# Nanobody substitutions against an MPN domain-containing protein

The target is an MPN domain-containing protein from Pseudomonadota.

Target sequence: MSMREMPAEYSAPVRKRSKKYLEEEKIVNQALSILRTRLRKGGKESLTNPCAAINVVKLALAEEEKEVFGVLFLDTRHRLISFERLFTGTVDGASVYPREVVKRALKLNAAAVIFAHNHPSGVPKPSDADERITERLQAALTMVDVRVLDHVIVGGLSHASFAQMGLI

Starting nanobody, numbered sequentially rather than by an antibody scheme: QVQLQESGGGLVQAGGSLRLSCAASGRNFSGLALAWFRQTPGKEREFVAAIFDDEGDTLYADSVKGRLTISRGNAKNTVSLQMNVLKPDDTAVYYCAAFGNSRGKPSQYWGQGTQVTVSS

This is the structural model for those sequences.
Amino acid sequence: MSMREMPAEYSAPVRKRSKKYLEEEKIVNQALSILRTRLRKGGKESLTNPCAAINVVKLALAEEEKEVFGVLFLDTRHRLISFERLFTGTVDGASVYPREVVKRALKLNAAAVIFAHNHPSGVPKPSDADERITERLQAALTMVDVRVLDHVIVGGLSHASFAQMGLI
Amino acid sequence: QVQLQESGGGLVQAGGSLRLSCAASGRNFSGLALAWFRQTPGKEREFVAAIFDDEGDTLYADSVKGRLTISRGNAKNTVSLQMNVLKPDDTAVYYCAAFGNSRGKPSQYWGQGTQVTVSS
């Protein structure tokens, strides 16, 4: 649910949506709910398994038209506490703030995180800026004993994992 | 190697002020997140305040908001903690720490600590 805070008099235009479109949205939301439940209960798929985390990130971010930076917050057993979209816009030092990620991790009593963002271009290759912000976030989270397990970038149906590339 | 040394601790009356300082040797603080922690005997070390990289964003524990201020020194070889309106509950050993990343590996550096004692 993503209604942003807006002036009381402003309402973004909403085009009418077909019954088919609404049914498809329900299916996507049901899939996300199932994956989140499995990840929270520590079911047969753990978030230390890259496939499970990638599937959550792909379903959550694949259709975003702007860059969105999100965080999967995990407990000591790597079960999902929450997935939160924290920043919107170009992912760089001016738009992603380590202070805010640290604050949220502390509030949620997280033990580990997985970072996620999308490239609307459809190309999931990490940029130099992506690498730099990941390093800054990792240093900041070490301060509060929160381990960064991965950073996953989604480009359409493709993805890149920092852990799989040896960047973490 | 980075070595950190705290200074400025001591005995102060409740309501008083102290300024702690931490200096690095071996390298400056450029590119590091800096923090102060404190510890009383028999308890786990507690986060107090942080200042992130050279842009100066700060974060404070709720117990110290509005009373303690972290800042970087002009030459970026030091970090300070201005402590105002001190309470007996602020009595602890205060540690300076620096956190970085080297080629994807996190690093951390700690000082030896300085005692702050707030009386009555």

All structures, and every verdict on how a change affects binding, are computed rather than measured.

## 1. Mutant F52L/L59W/F99T

Predicted summary for F52L/L59W/F99T: a large setback. In the starting design, which remains the reference, binder Phe52 and Phe99 both meet target Met143, while binder Leu59 lies along target Arg99 and Lys103. The mutant has no reliable pose. Removing both rings plausibly uncovers the methionine, though the bulky tryptophan could also interfere.

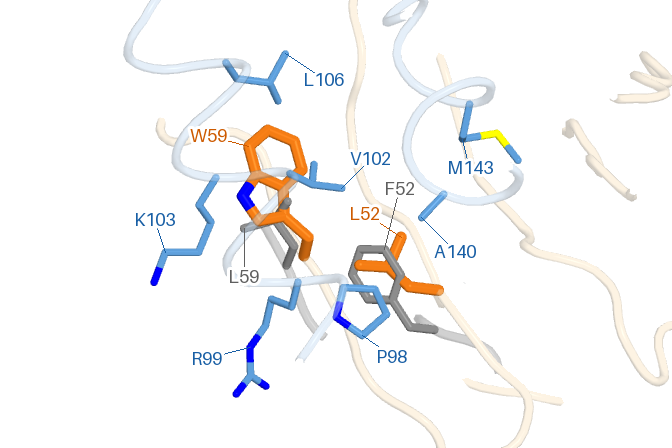
F52L and L59W, with old side chains in gray, new ones in orange, and target residues including Arg99, Lys103 and Met143 in blue. Only one of the repeated predictions is pictured each time, with dashes for its possible hydrogen bonds; the text goes by what most predictions agree on, which may be fewer bonds.

## 2. Mutant A35W/F52Y/D53R/F99N

When A35W/F52Y/D53R/F99N is applied, binding is expected to weaken sharply. Binder Asp53 forms a salt bridge with target Arg136, so an arginine there may be repelled. Around target Met143, both binder phenylalanines become more polar and the small Ala35 becomes bulky. No dependable complex emerges, and the reference stays.

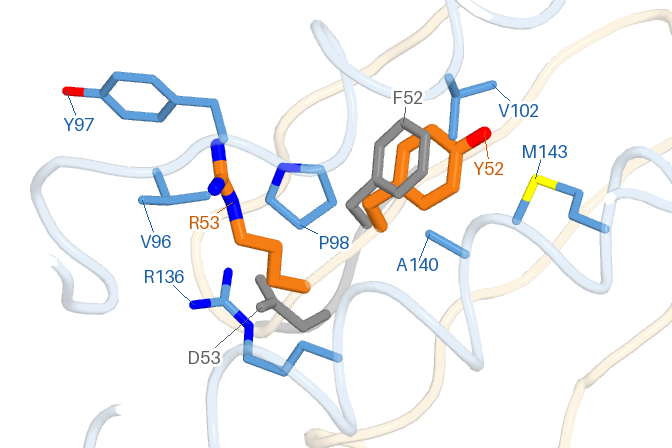
F52Y and D53R, laid onto the reference pose, with target Pro98, Arg136 and Met143.

## 3. Mutant N28S/E55P/G56D/N101T

The binder bearing N28S/E55P/G56D/N101T is predicted to stick better than the reference, and replaces it. In CDR3, Asn101 lay against target Glu135 and hydrogen-bonded to target Gln138; Thr101 packs against both. Binder Phe99 now also reaches target Ala139, and Asp56 in CDR2 adds a backbone hydrogen bond to target Arg99.

Binder positions 28 and 55 make no consistent contact before or after. A closer fit of both loops may explain the gain, but no substitution is isolated.

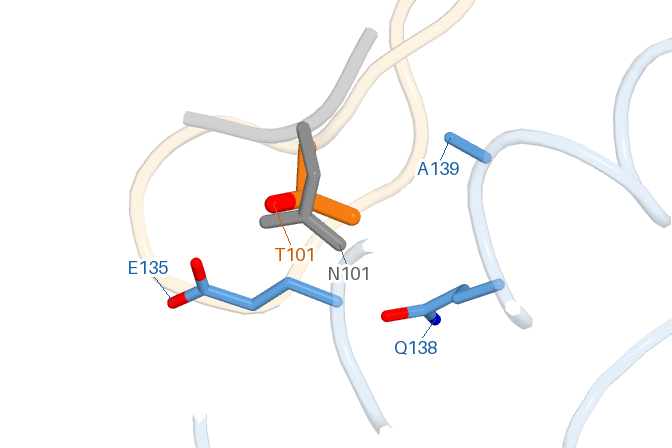
N101T with target Glu135, Gln138 and Ala139.

## 4. Mutant D53E/S102I

After D53E/S102I, the binder shows a computed gain in affinity and becomes the new reference. Binder position 53 keeps its charge but exchanges its salt bridge with target Arg136 for a backbone hydrogen bond. Binder position 102 has no lasting contact as either residue.

Binder Gly104 gains a backbone hydrogen bond to target Gln138, and framework Phe37 regains its starting contact with target Met143, so the benefit may be partly indirect.

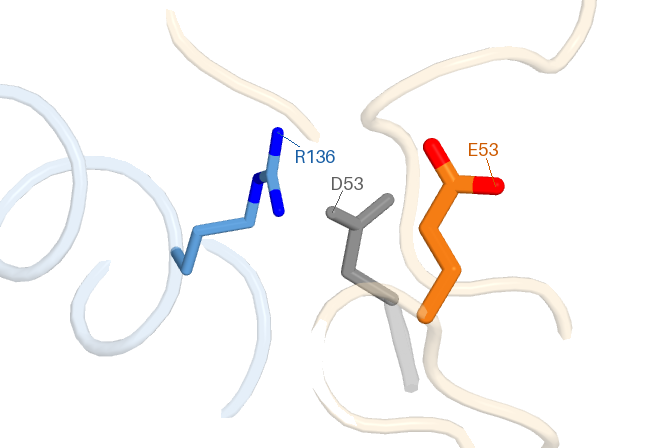
D53E with target Arg136.

## 5. Mutant D57P/T58S/K105R

Predicted summary for D57P/T58S/K105R: a setback, so mutant 4 stays the reference. Binder Pro57 still rests against target Arg99 but cannot form the salt bridge that Asp57 made. In CDR3, position 105 stops grazing target Ile168, and Gly104 loses its bond to target Gln138.

Binder Ser58 and Asp56 gain hydrogen bonds to target Arg99, and Asp56 meets target Tyr97, but these apparently do not compensate.

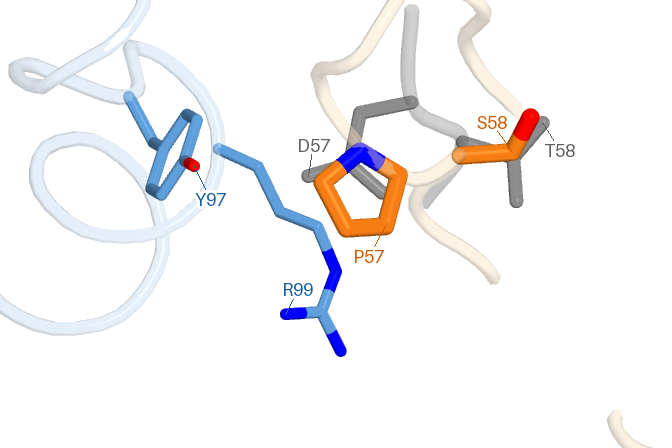
D57P and T58S with target Tyr97 and Arg99.

## 6. Mutant F99L/T101A

With F99L/T101A applied, predicted binding weakens greatly. In the reference, binder Phe99 covers target Ala139, Thr142 and Met143, and binder Thr101 covers Glu135 and Gln138 on the same target helix. The mutant cannot be placed reliably; its smaller side chains probably leave gaps along this surface.

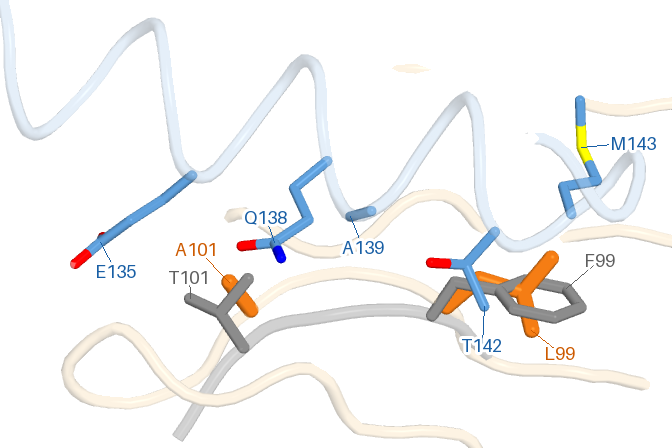
F99L and T101A, overlaid on the reference pose, with target Glu135, Gln138, Thr142 and Met143.

## 7. Mutant T101K/K105F

The binder bearing T101K/K105F is modelled to stick far worse than the reference, with no trustworthy pose. Lysine could in principle pair with target Glu135, but may be too long for the site of binder Thr101. Binder Lys105 only brushes target Ile168, and the effect of a ring there cannot be separated.

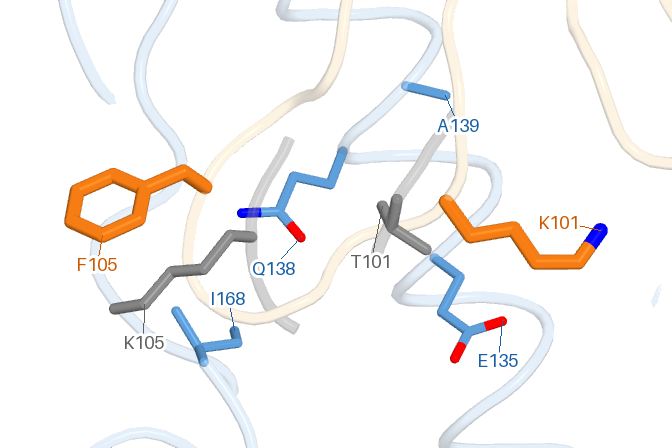
T101K and K105F, laid onto the reference pose, with target Glu135, Gln138 and Ile168.

## 8. Mutant D57E/G104E

After D57E/G104E, a large loss in affinity is predicted, and the bound arrangement is uncertain. Binder Glu57 keeps the charge that pairs with target Arg99, though its extra length may misplace it. Binder Gly104 bonds to target Gln138 through the backbone, where the loop may have little room for a side chain.

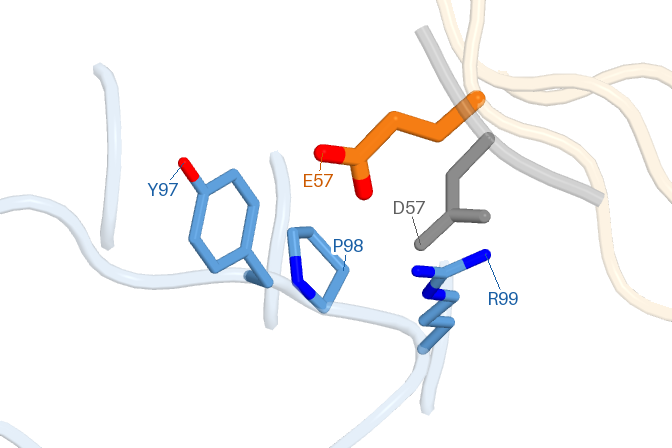
D57E with target Tyr97, Pro98 and Arg99.

## 9. Mutant F99Y/G100I

Computed summary for F99Y/G100I: a setback. Binder Tyr99 keeps the phenylalanine's contacts with target Ala139, Thr142 and Met143, and binder Ile100, like the glycine, only skims Ala139. Binder Thr101 even gains hydrogen bonds to the target backbone at Glu135 and Ala139. The contacts do not explain the loss, and mutant 4 remains the reference.

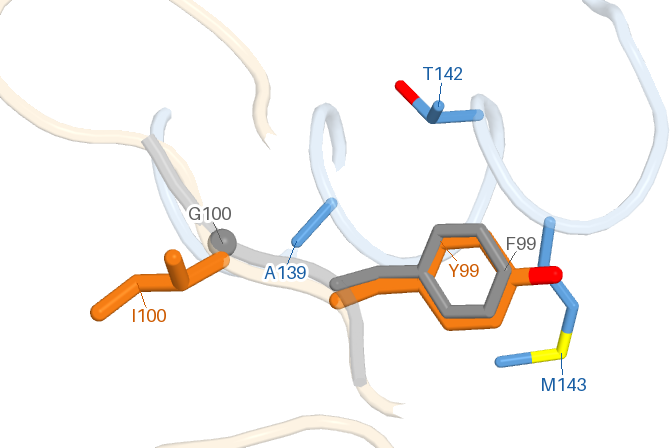
F99Y and G100I with target Ala139, Thr142 and Met143.

## 10. Mutant E53Y/P55N/G104L

When E53Y/P55N/G104L is applied, binding is expected to weaken severely. The binder loses its acid beside target Arg136, and also Pro55, which in this reference rests on target Gly93 and Tyr97. Leucine at binder position 104 may disturb the backbone bond to target Gln138, but there is no credible pose to confirm this.

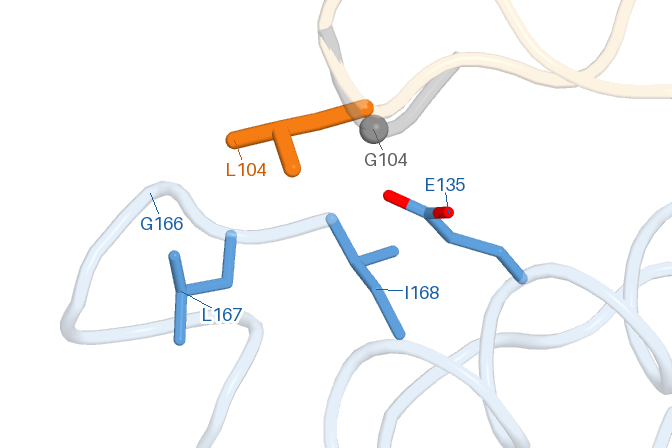
G104L, overlaid on the reference pose, with target Glu135, Leu167 and Ile168.

## 11. Mutant L59A/G100S

The binder bearing L59A/G100S is predicted to hold the target far less well than the reference, and finds no settled pose. Leu59 in CDR2 spans target Arg99, Val102 and Lys103, whose hydrocarbon portions alanine probably cannot reach. Binder Gly100 scarcely meets target Ala139, although serine could alter the loop's shape.

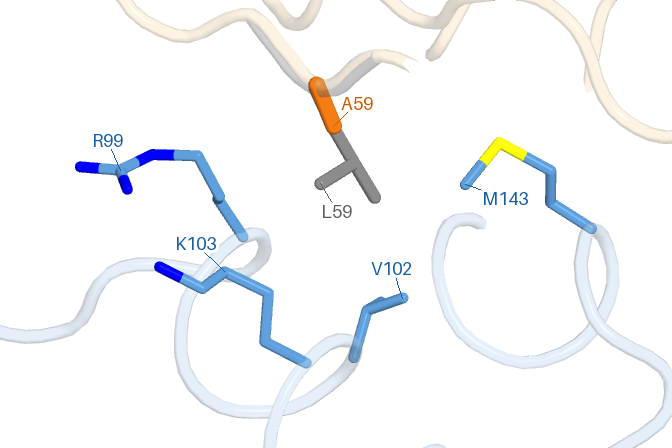
L59A, laid onto the reference pose, with target Arg99, Val102 and Lys103.

## 12. Mutant G31E/F52W/P55H/P106H

After G31E/F52W/P55H/P106H, computed affinity falls far below the reference, with no reliable complex. Binder Phe52 sits among target Pro98, Arg99, Ala140 and Met143, where tryptophan may not fit. The histidines replace rigid binder prolines, including Pro106 against target Gln138 and Thr142. Any attraction between binder Glu31 and target Arg136 seems insufficient.

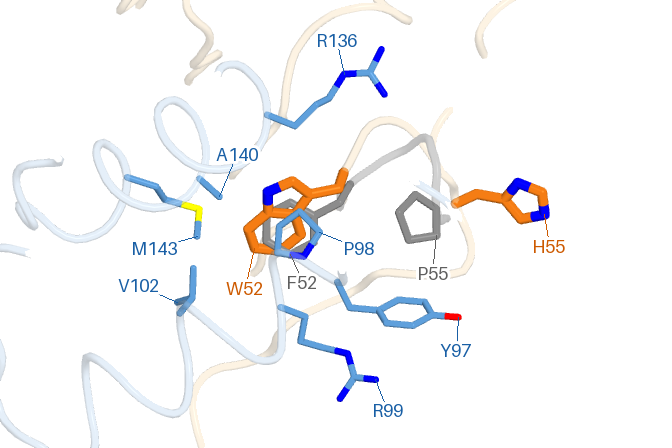
F52W and P55H, overlaid on the reference pose, with target Tyr97, Pro98 and Met143.

## 13. Mutant F52Y/D57Q/F99Y/G104M

Predicted summary for F52Y/D57Q/F99Y/G104M: a large setback. Both binder rings beside target Met143 acquire hydroxyls, which may be costly to bury. Binder Gln57 lacks the charge to pair with target Arg99, and binder position 104 gains bulk. The pose is unresolved, and no single cause stands out.

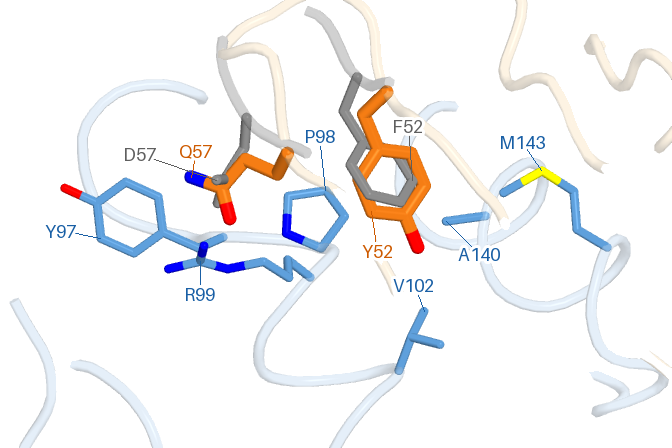
F52Y and D57Q with target Pro98, Arg99 and Met143.

## 14. Mutant F52L/F99Y/G100F

With F52L/F99Y/G100F applied, modelled binding weakens greatly. Binder Leu52 reaches the same target residues as Phe52, perhaps filling the space less completely. Binder Tyr99 loses contact with target Ala139, which binder Phe100 only grazes, and binder Thr101 comes off target Gln138. These modest shifts only partly explain so large a drop.

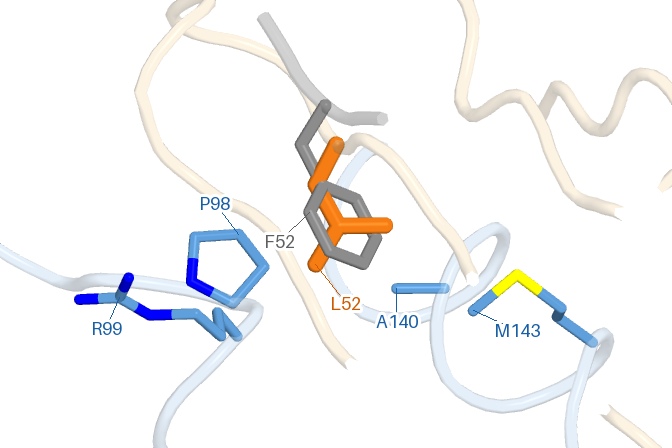
F52L with target Pro98, Arg99, Ala140 and Met143.

## 15. Mutant E53I/L59Q

The binder bearing E53I/L59Q is expected to stick far worse than the reference, still mutant 4. A nonpolar side chain replaces the acid facing target Arg136, and a polar one replaces the leucine against target Val102. Both look like chemical mismatches, though the mutant yields no dependable structure.

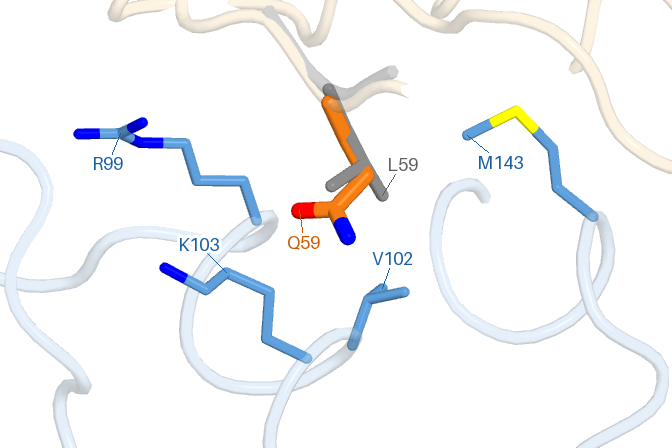
L59Q with target Arg99, Val102 and Lys103.

## 16. Mutant A33V/G100K/S107Q

After A33V/G100K/S107Q, the binder shows a predicted gain in affinity, and all three substitutions are kept. In CDR1, Ala33 made no consistent contact, whereas the larger Val33 reaches target Ala139 and Ala140. Binder Phe99 gives up its contact with target Ala139, binder Lys100 merely brushes it, and binder Gln107 has no steady partner.

Binder Thr101 gains hydrogen bonds to the target backbone at Glu135 and Ala139. These also appear in mutant 9, so the valine's hydrophobic packing is the likelier explanation, although it is not tested alone.

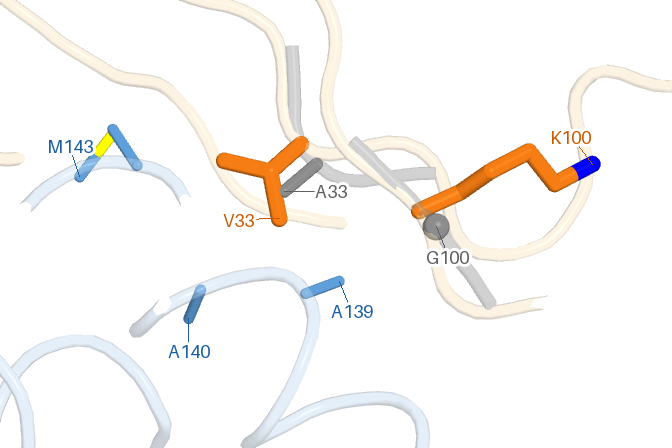
A33V and G100K with target Ala139, Ala140 and Met143.

## The resulting design and what the target wants

Mutant 16 is the best overall, with a confidently modelled interface and far better predicted binding than the start. It carries N28S/A33V/D53E/E55P/G56D/G100K/N101T/S102I/S107Q.

Final sequence: QVQLQESGGGLVQAGGSLRLSCAASGRSFSGLVLAWFRQTPGKEREFVAAIFEDPDDTLYADSVKGRLTISRGNAKNTVSLQMNVLKPDDTAVYYCAAFKTIRGKPQQYWGQGTQVTVSS

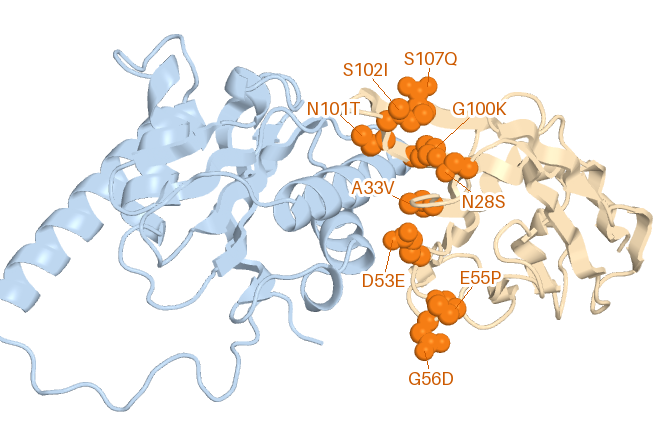
The final complex, with the target in pale blue, the binder in pale orange, and side chains that differ from the start as orange spheres.

The predictions favor a hydrophobic center around target Met143, formed by binder Phe52 and Phe99 with Phe37, Phe47 and Ala50. Aliphatic side chains extend it: binder Val33 on target Ala139 and Ala140, Leu59 on target Val102 and Lys103, and Pro106 on target Thr142.

At the edges, they favor acids facing arginines. In the final model, binder Glu53 forms a salt bridge with target Arg136, as does binder Asp57 with target Arg99. Along target Glu135 and Gln138, they favor a compact threonine at binder position 101 and glycine at 104.

They disfavor resizing Phe52 or Phe99 or making them polar, shrinking Leu59 or making it polar, removing either acid, and adding a side chain at binder position 104. Every mutant combines substitutions, so each positional preference remains an inference.